Student: The target is an S26 family signal peptidase from Sphingomonadales.

Target sequence: MLLSSSWAQRTLALAGGLSALGAWSWVDAFAHDHLFLVNRTGSLPNWAFFIERQKHAALGDTVFFVPPNDPLVVAHFGREPAPFGKIVYAVAGDEVVHRGNVVLVRSAGTKEWRMVALTKPLSMRGERLEAGPSGTIPPGCLYVGTPHKHGFDSRYKAIGFVCRDRLIGVAKAMIL

Starting minibinder: QSAEEAEFARLVRRLARRLFPGPFTLEVRRSKAPGSDEPGLDAVITLASGDVVYIPPVDEDEI

Folding the sequences together gives this model.
């Protein structure tokens, strides 16, 4: 009766091996296209994310990027800051206008404006915060932000538009 | 219209007069932003040009 046991052991081993190869291949493909980041701040609703490196960012997506090497960034976050996670409020071709401390955006040629940010003149440390860029968002660039009044994002010159050279990828929302 | 809505309308009207010349209309609405548990008020401003401006929930100390 060990004959059926030996055949069953070979079948089980082969099935196990194929399943492990399939799982390994899926994990490898997933890891190649994704990153895992922990949200170290309260500026996003989730505290951990998987990042899709090859996904095109759309309105409302959360993106992660390398902040620019600006003196204000270095002063608050050091020379090698962790990636910033922010929400896409406007995309390439959209228009950005500043009216006083209010930032408005629209899709080009439309009559529908959205208030996406309010600027402050000074940081909590008393440092000057210069308003971010205005006009048509360049190809390959995004306008990003958060709903928080103390957000440090595209509303200020120190961050500005987030362009492809700084973009890490698009997050899938995770609840951890 | 509740007292909360009236106060928000006054806040947004003051903001709109600062930002936009000329006449406008204002509609205050209840809004629940995606991913937020906080109820809030938002507003839509219609300008004489026909342009429409959306104002999300904001506090007075932010404006």
């Amino acid at each position: 009766m060990l004959l059926s046991s030996s055949w069953a052991q070979r079948t089980l081993a082969l099935a196990g091996g194929l399943s492990a190869l399939g799982a390994w291949s899926w994990v490898d493909a997933f890891a190649h296209d994704h990153l895992f980041l922990v949200n170290r701040t309260g500026s996003l609703p989730n505290w951990a994310f998987f990042i899709e490196r090859q996904k095109h960012a759309a309105l409302g997506d959360t993106v992660f990027f390398v902040p620019p090497n600006d003196p204000l960034v270095v002063a608050h976050f050091g020379r090698e800051p962790a990636p910033f996670g922010k929400i896409v409020y406007a995309v390439a071709g959209d228009e950005v206008v500043h009216r006083g401390n209010v930032v408005l955006v629209r899709s080009a040629g439309t009559k529908e404006w959205r208030m996406v940010a309010l600027t402050k003149p000074l940081s909590m440390r008393g440092e000057r915060l210069e308003a971010g860029p205005s006009g048509t968002i360049p190809p390959g660039c995004l306008y990003v932000g958060t709903p928080h009044k103390h957000g440090f994002d595209s509303r200020y010159k120190a961050i500005g538009f987030v362009c492809r050279d700084r973009l890490i990828g698009v997050a899938k929302a995770m609840i951890l | 219209q509740s007292a909360e809505e009236a106060e928000f309308a006054r806040l947004v009207r003051r903001l709109a007069r600062r930002l936009f010349p000329g006449p406008f209309t204002l509609e205050v609405r209840r809004s629940k932003a995606p991913g937020s548990d906080e109820p809030g008020l938002d507003a839509v401003i219609t300008l004489a040009s026909g342009d429409v401006v959306y104002i999300p929930p904001v506090d007075e100390d932010e404006i």

Tutor: All structures and binding effects here are a prediction model's best guesses, not measurements.

Student: The binder's loop residue E62 rests against the target's K149. If we change E to Q at position 62, do we lose predicted affinity?

Tutor: No, we gain it, and this candidate becomes the current lead. Q62 keeps K149 and also meets the target's L118. A neutral amide may sit more comfortably beside leucine than a charged group does.

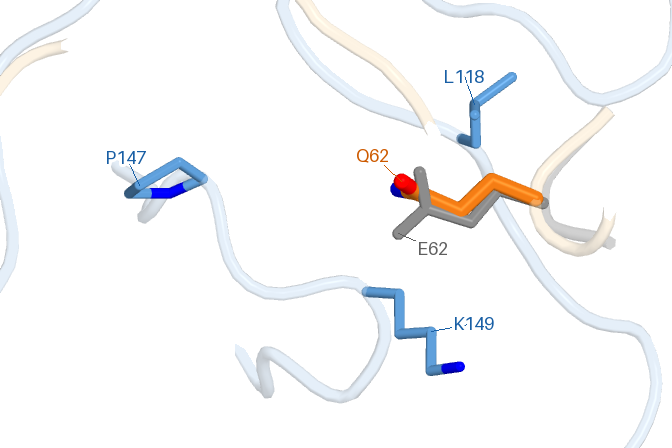
E to Q at position 62 with target L118, P147 and K149, showing the old side chain in gray, the new in orange and the target in blue. These views use one predicted model apiece and draw its polar contacts as dashes; the text goes by what most predictions agree on, which may be fewer bonds.

Student: The binder's D51, in its third strand, touches target K111 and W113 and hydrogen-bonds to W113. Briefly, what is the expected effect of D to E at position 51?

Tutor: It is expected to diminish binding greatly, so we keep D51. The model finds no reliable placement for this candidate, leaving no contacts to explain why.

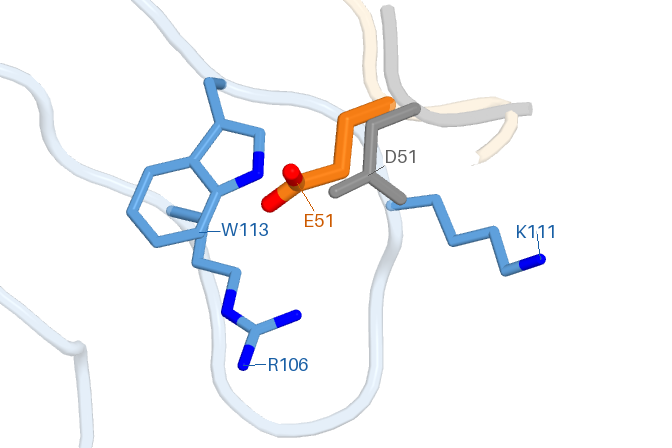
D to E at position 51, overlaid on the earlier pose, with target R106, K111 and W113.

Student: The binder's loop residue D37 has no lasting contact with the target. Does D to K at position 37 leave the target more firmly bound than the current lead does?

Tutor: No, about as firmly, the model predicts, and the lead stays. K37 also makes no consistent contact, probably why reversing the charge matters so little.

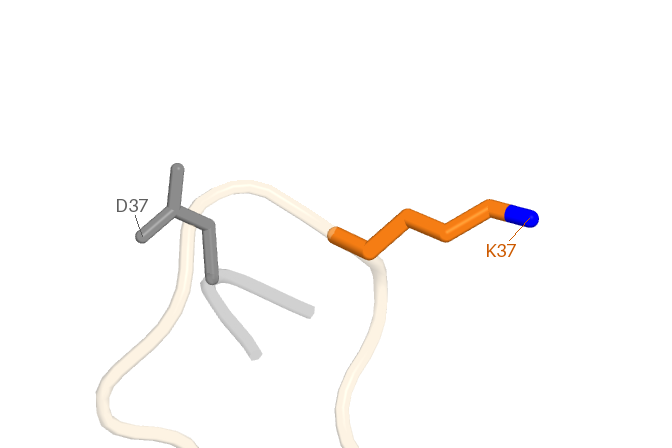
D to K at position 37, with no target residue close enough to draw.

Student: P21, in a binder loop, just grazes target R99. Does P to V at position 21 push affinity up or down?

Tutor: Far down in the prediction, so P21 stays. No dependable complex emerges. Proline restricts the backbone, and may hold the neighboring binder residues L19 and F20 against the target.

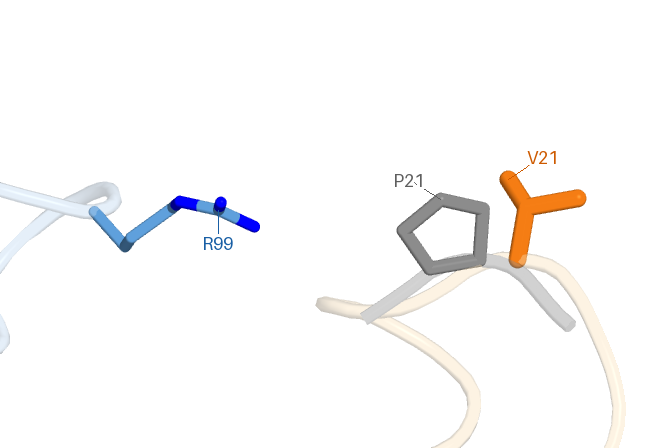
P to V at position 21, overlaid on the earlier pose, with target R99.

Student: The binder's V52 pairs with target K111 and W113 through backbone hydrogen bonds. Is binding gained or reduced with V to T at position 52?

Tutor: Gained, by prediction, and T52 joins Q62 in the current lead. The backbone bonds are the same, so the contacts don't explain it. Threonine keeps valine's strand-friendly branching, and its hydroxyl may suit the polar surroundings better.

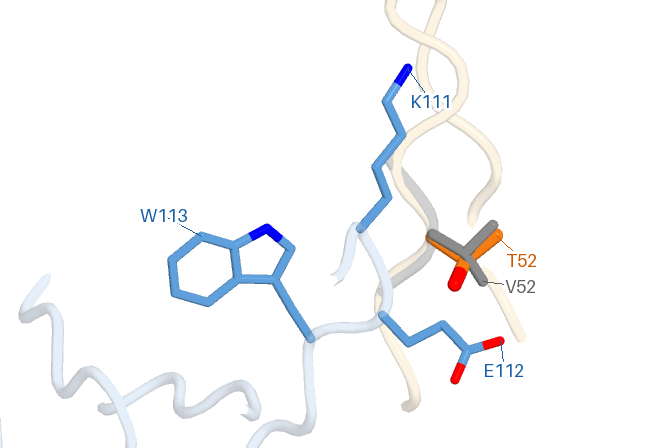
V to T at position 52 with target K111, E112 and W113.

Student: The binder's loop residue D59 has no regular partner on the target. If we change D to E at position 59, do we lose affinity?

Tutor: No, predicted affinity is kept, and so is the current lead. E59 has the same charge and, despite its longer reach, finds no stable partner either.

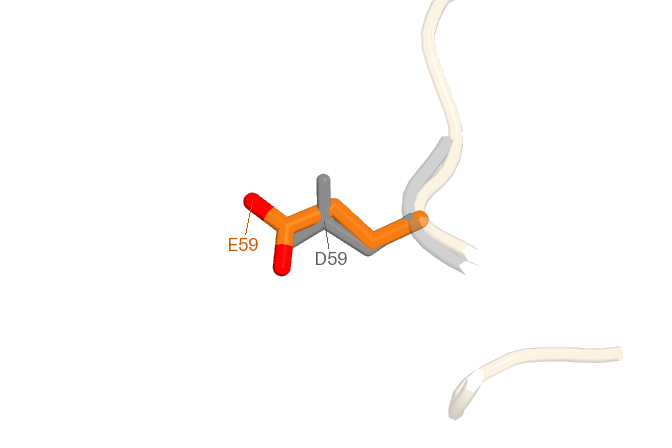
D to E at position 59, with the old binder overlaid on the new pose and no target residue close enough to draw.

Student: F20, in a binder loop, lies against target R99 and L104. In short, what should F to Y at position 20 do to binding?

Tutor: It is expected to diminish binding sharply, so F20 remains. The model cannot settle on a complex. Tyrosine adds only a hydroxyl, which perhaps lacks room or a hydrogen-bond partner near L104.

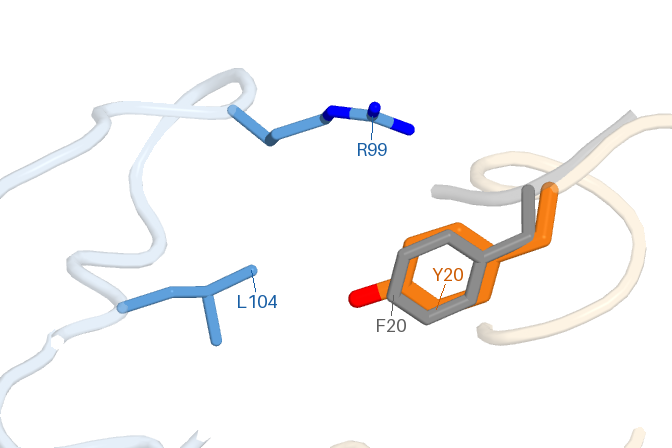
F to Y at position 20, overlaid on the earlier pose, with target R99 and L104.

Student: R18, in the binder's first helix, hydrogen-bonds to target N101. Is the target held more firmly with R to V at position 18?

Tutor: No, less firmly in the prediction, and we keep R18. V18 has no sustained target contact. Its short, nonpolar side chain cannot supply the hydrogen bond, which likely accounts for the loss.

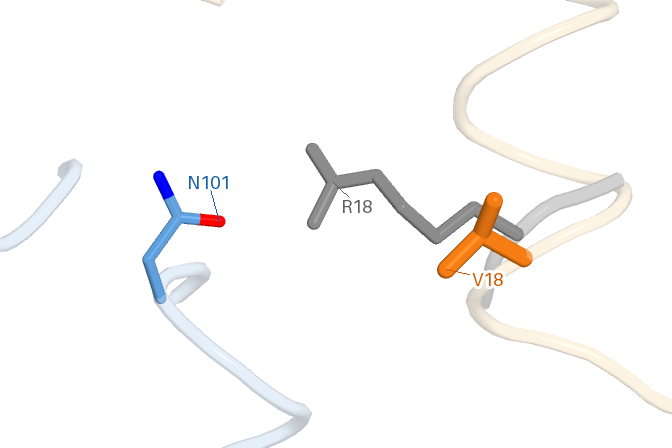
R to V at position 18 with target N101.

Student: L15, on that same helix, lightly brushes target V102 and M115. Which way does L to R at position 15 move affinity?

Tutor: Down, according to the model, so L15 stays. R15 hydrogen-bonds to target N101, but the binder's R18 loses its bond there. The mutation seems merely to trade partners while putting a charge near a hydrophobic patch.

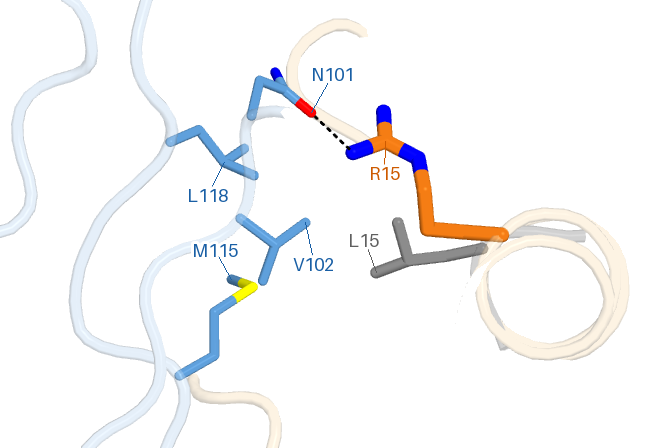
L to R at position 15 with target N101, V102, M115 and L118.

Student: With T52 now beside it, the binder's D51 still touches target K111 and hydrogen-bonds to W113. Is binding gained or reduced with D to E at position 51?

Tutor: Neither; predicted binding is about unchanged, and D51 stays. E51 preserves those contacts and adds a salt bridge to target R106, without evident benefit. So glutamate can fit here. T52 is the only difference from the earlier attempt and may make the strand more tolerant.

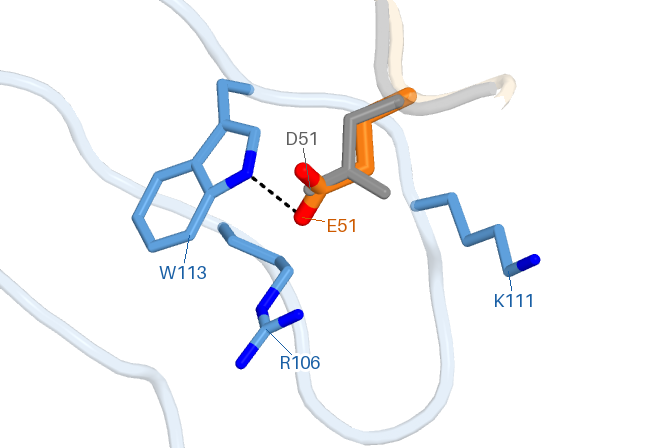
D to E at position 51 with target R106, K111 and W113.

Student: The binder's D37 still has no steady partner. If we change D to K at position 37 in this lead, do we lose affinity?

Tutor: No, modelled affinity holds, and the lead is unchanged. K37 again fails to engage the target, suggesting this position lies outside the interface.

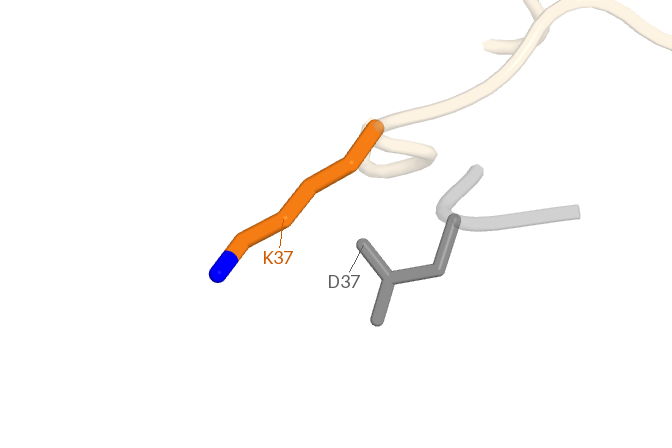
D to K at position 37, with the old binder overlaid on the new pose and no target residue close enough to draw.

Student: Back to the binder's D51, against target K111 and W113. What is the short verdict on D to M at position 51?

Tutor: Binding is expected to fall steeply, so we keep D51. No trustworthy arrangement is found. Methionine lacks the carboxylate that accepts a hydrogen bond from W113 and complements the nearby positive charges, which may be the cause.

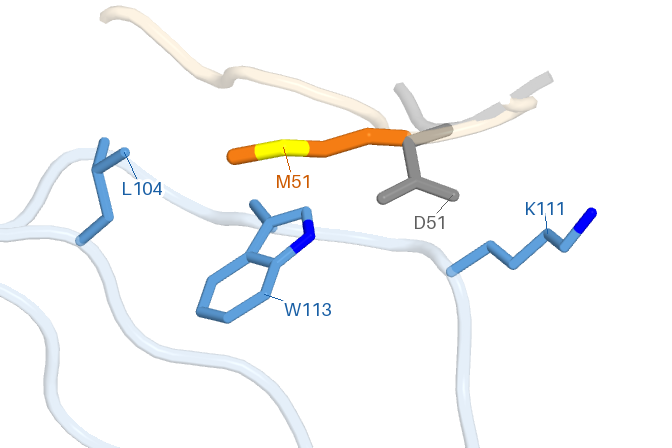
D to M at position 51, overlaid on the earlier pose, with target L104, K111 and W113.

Student: The binder's R18 still hydrogen-bonds to target N101. Does R to W at position 18 give a firmer hold than the current lead has?

Tutor: No, a much weaker one is predicted, with no convincing bound pose, and R18 remains. Like valine, tryptophan lacks arginine's flexible polar reach, and its bulky ring may also crowd the site.

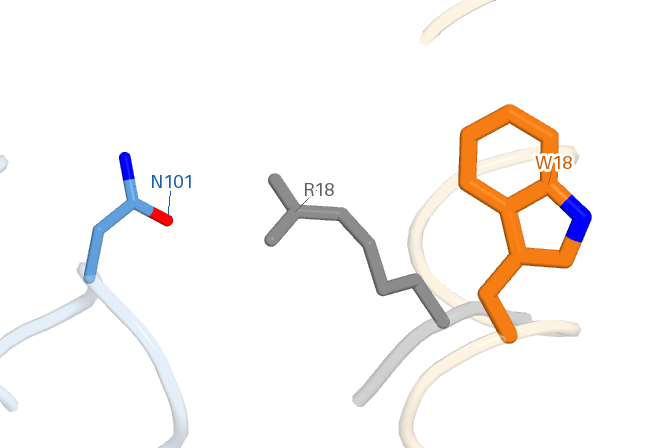
R to W at position 18, overlaid on the earlier pose, with target N101.

Student: V58, in the binder's last loop, only skims target M115. Does V to F at position 58 send affinity up or down?

Tutor: Up, in the prediction, and F58 is carried into the current lead. Its ring packs against target M115 and L118, apparently covering hydrophobic surface that valine hardly reaches. Elsewhere, binder Y54 now leans on target R114, binder D59 forms a salt bridge with K149, and binder Q62 gains a backbone hydrogen bond to N101. The larger anchor may settle the whole segment.

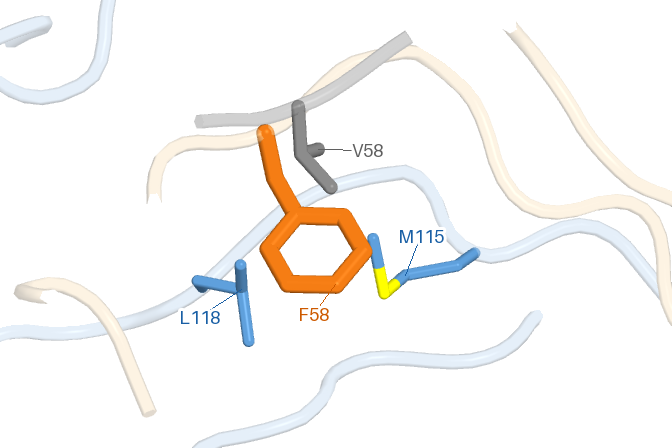
V to F at position 58 with target M115 and L118.

Student: Besides touching R114, the binder's Y54 pairs backbone to backbone with target W113 and M115. Is binding gained or reduced with Y to L at position 54?

Tutor: Neither; the prediction hardly moves, and Y54 stays. L54 keeps all those contacts, while binder D59 also packs against K149. The backbone probably does most of the work at this position, making the ring dispensable.

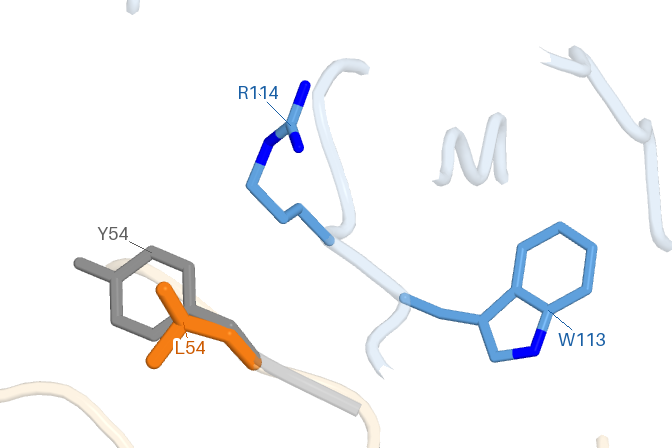
Y to L at position 54 with target W113 and R114.

Student: With F58 present, the binder's D51 retains its contacts with target K111 and W113. If we now change D to E at position 51, do we lose affinity?

Tutor: No, predicted affinity is about the same, and we keep the lead. E51 maintains the packing and the W113 hydrogen bond, though binder S49 loses its backbone bond to K111 and no R106 salt bridge appears. Glutamate again seems tolerated alongside T52, without being an advantage.

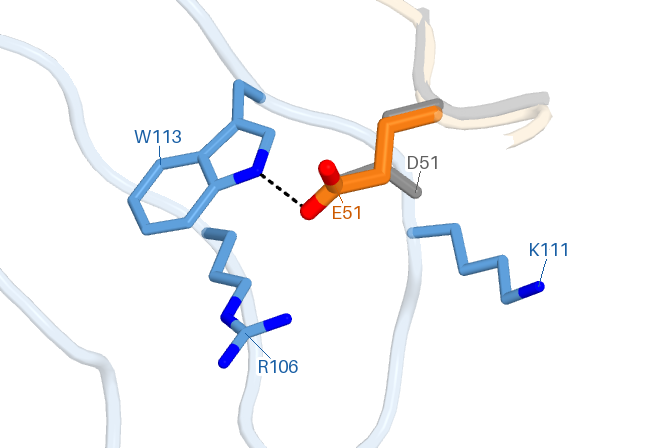
D to E at position 51 with target R106, K111 and W113.

Student: The binder's D59 now has its salt bridge to target K149. What is expected from D to E at position 59?

Tutor: Essentially no effect on predicted binding, so D59 stays. E59 keeps the salt bridge and also packs against K149. Lysine's flexibility presumably lets it meet either acid.

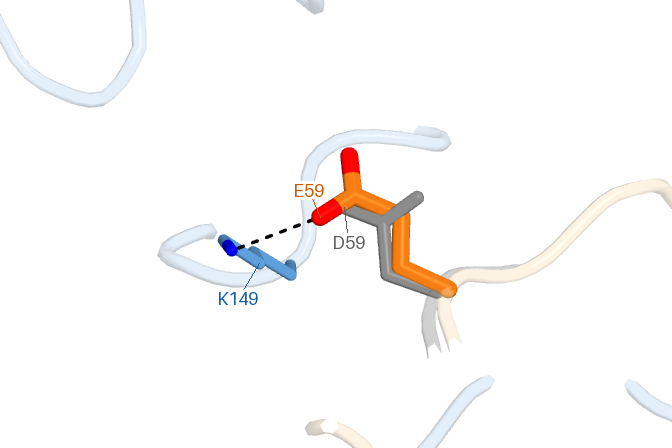
D to E at position 59 with target K149.

Student: Which candidate is best overall?

Tutor: The one combining E to Q at position 62, V to T at position 52 and V to F at position 58. It is predicted to bind far better than the starting design, with a confidently modelled interface.

Final sequence: QSAEEAEFARLVRRLARRLFPGPFTLEVRRSKAPGSDEPGLDAVITLASGDTVYIPPFDEDQI

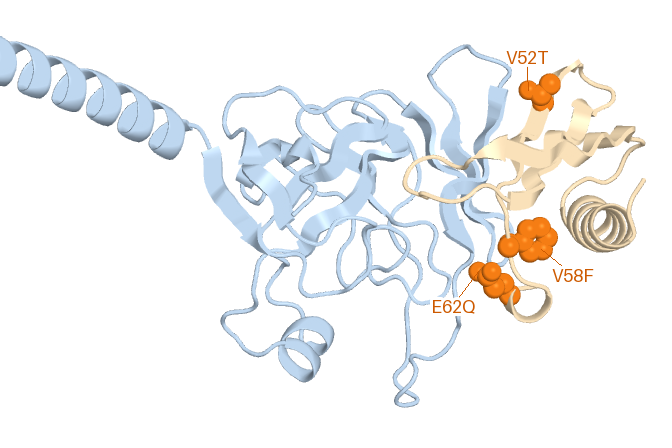
The final complex, with the target pale blue, the binder pale orange and side chains that differ from the start as orange spheres.

Student: What does this target want from a binder?

Tutor: The predictions favor a strand whose positions 52 and 54 pair with the backbone of target K111, W113 and M115. Threonine beats valine at 52, and either tyrosine or leucine serves at 54. Binder V53, I55 and P56 supply nonpolar packing on W113 and M115, though no mutation tests them. Position 51 favors an acid, most dependably aspartate.

Beyond the strand, the model prefers phenylalanine at 58 against target M115 and L118, and neutral glutamine at 62. Binder D59 and D61 pair with target K149, and glutamate does as well at 59. On the helix side, it favors R18 reaching target N101, with L19 and F20 against target R99 and proline following at 21.

The predictions argue against methionine at 51, valine or tryptophan at 18, arginine at 15, tyrosine at 20 and valine at 21. Reversing the charge at 37, away from the interface, offers no expected gain.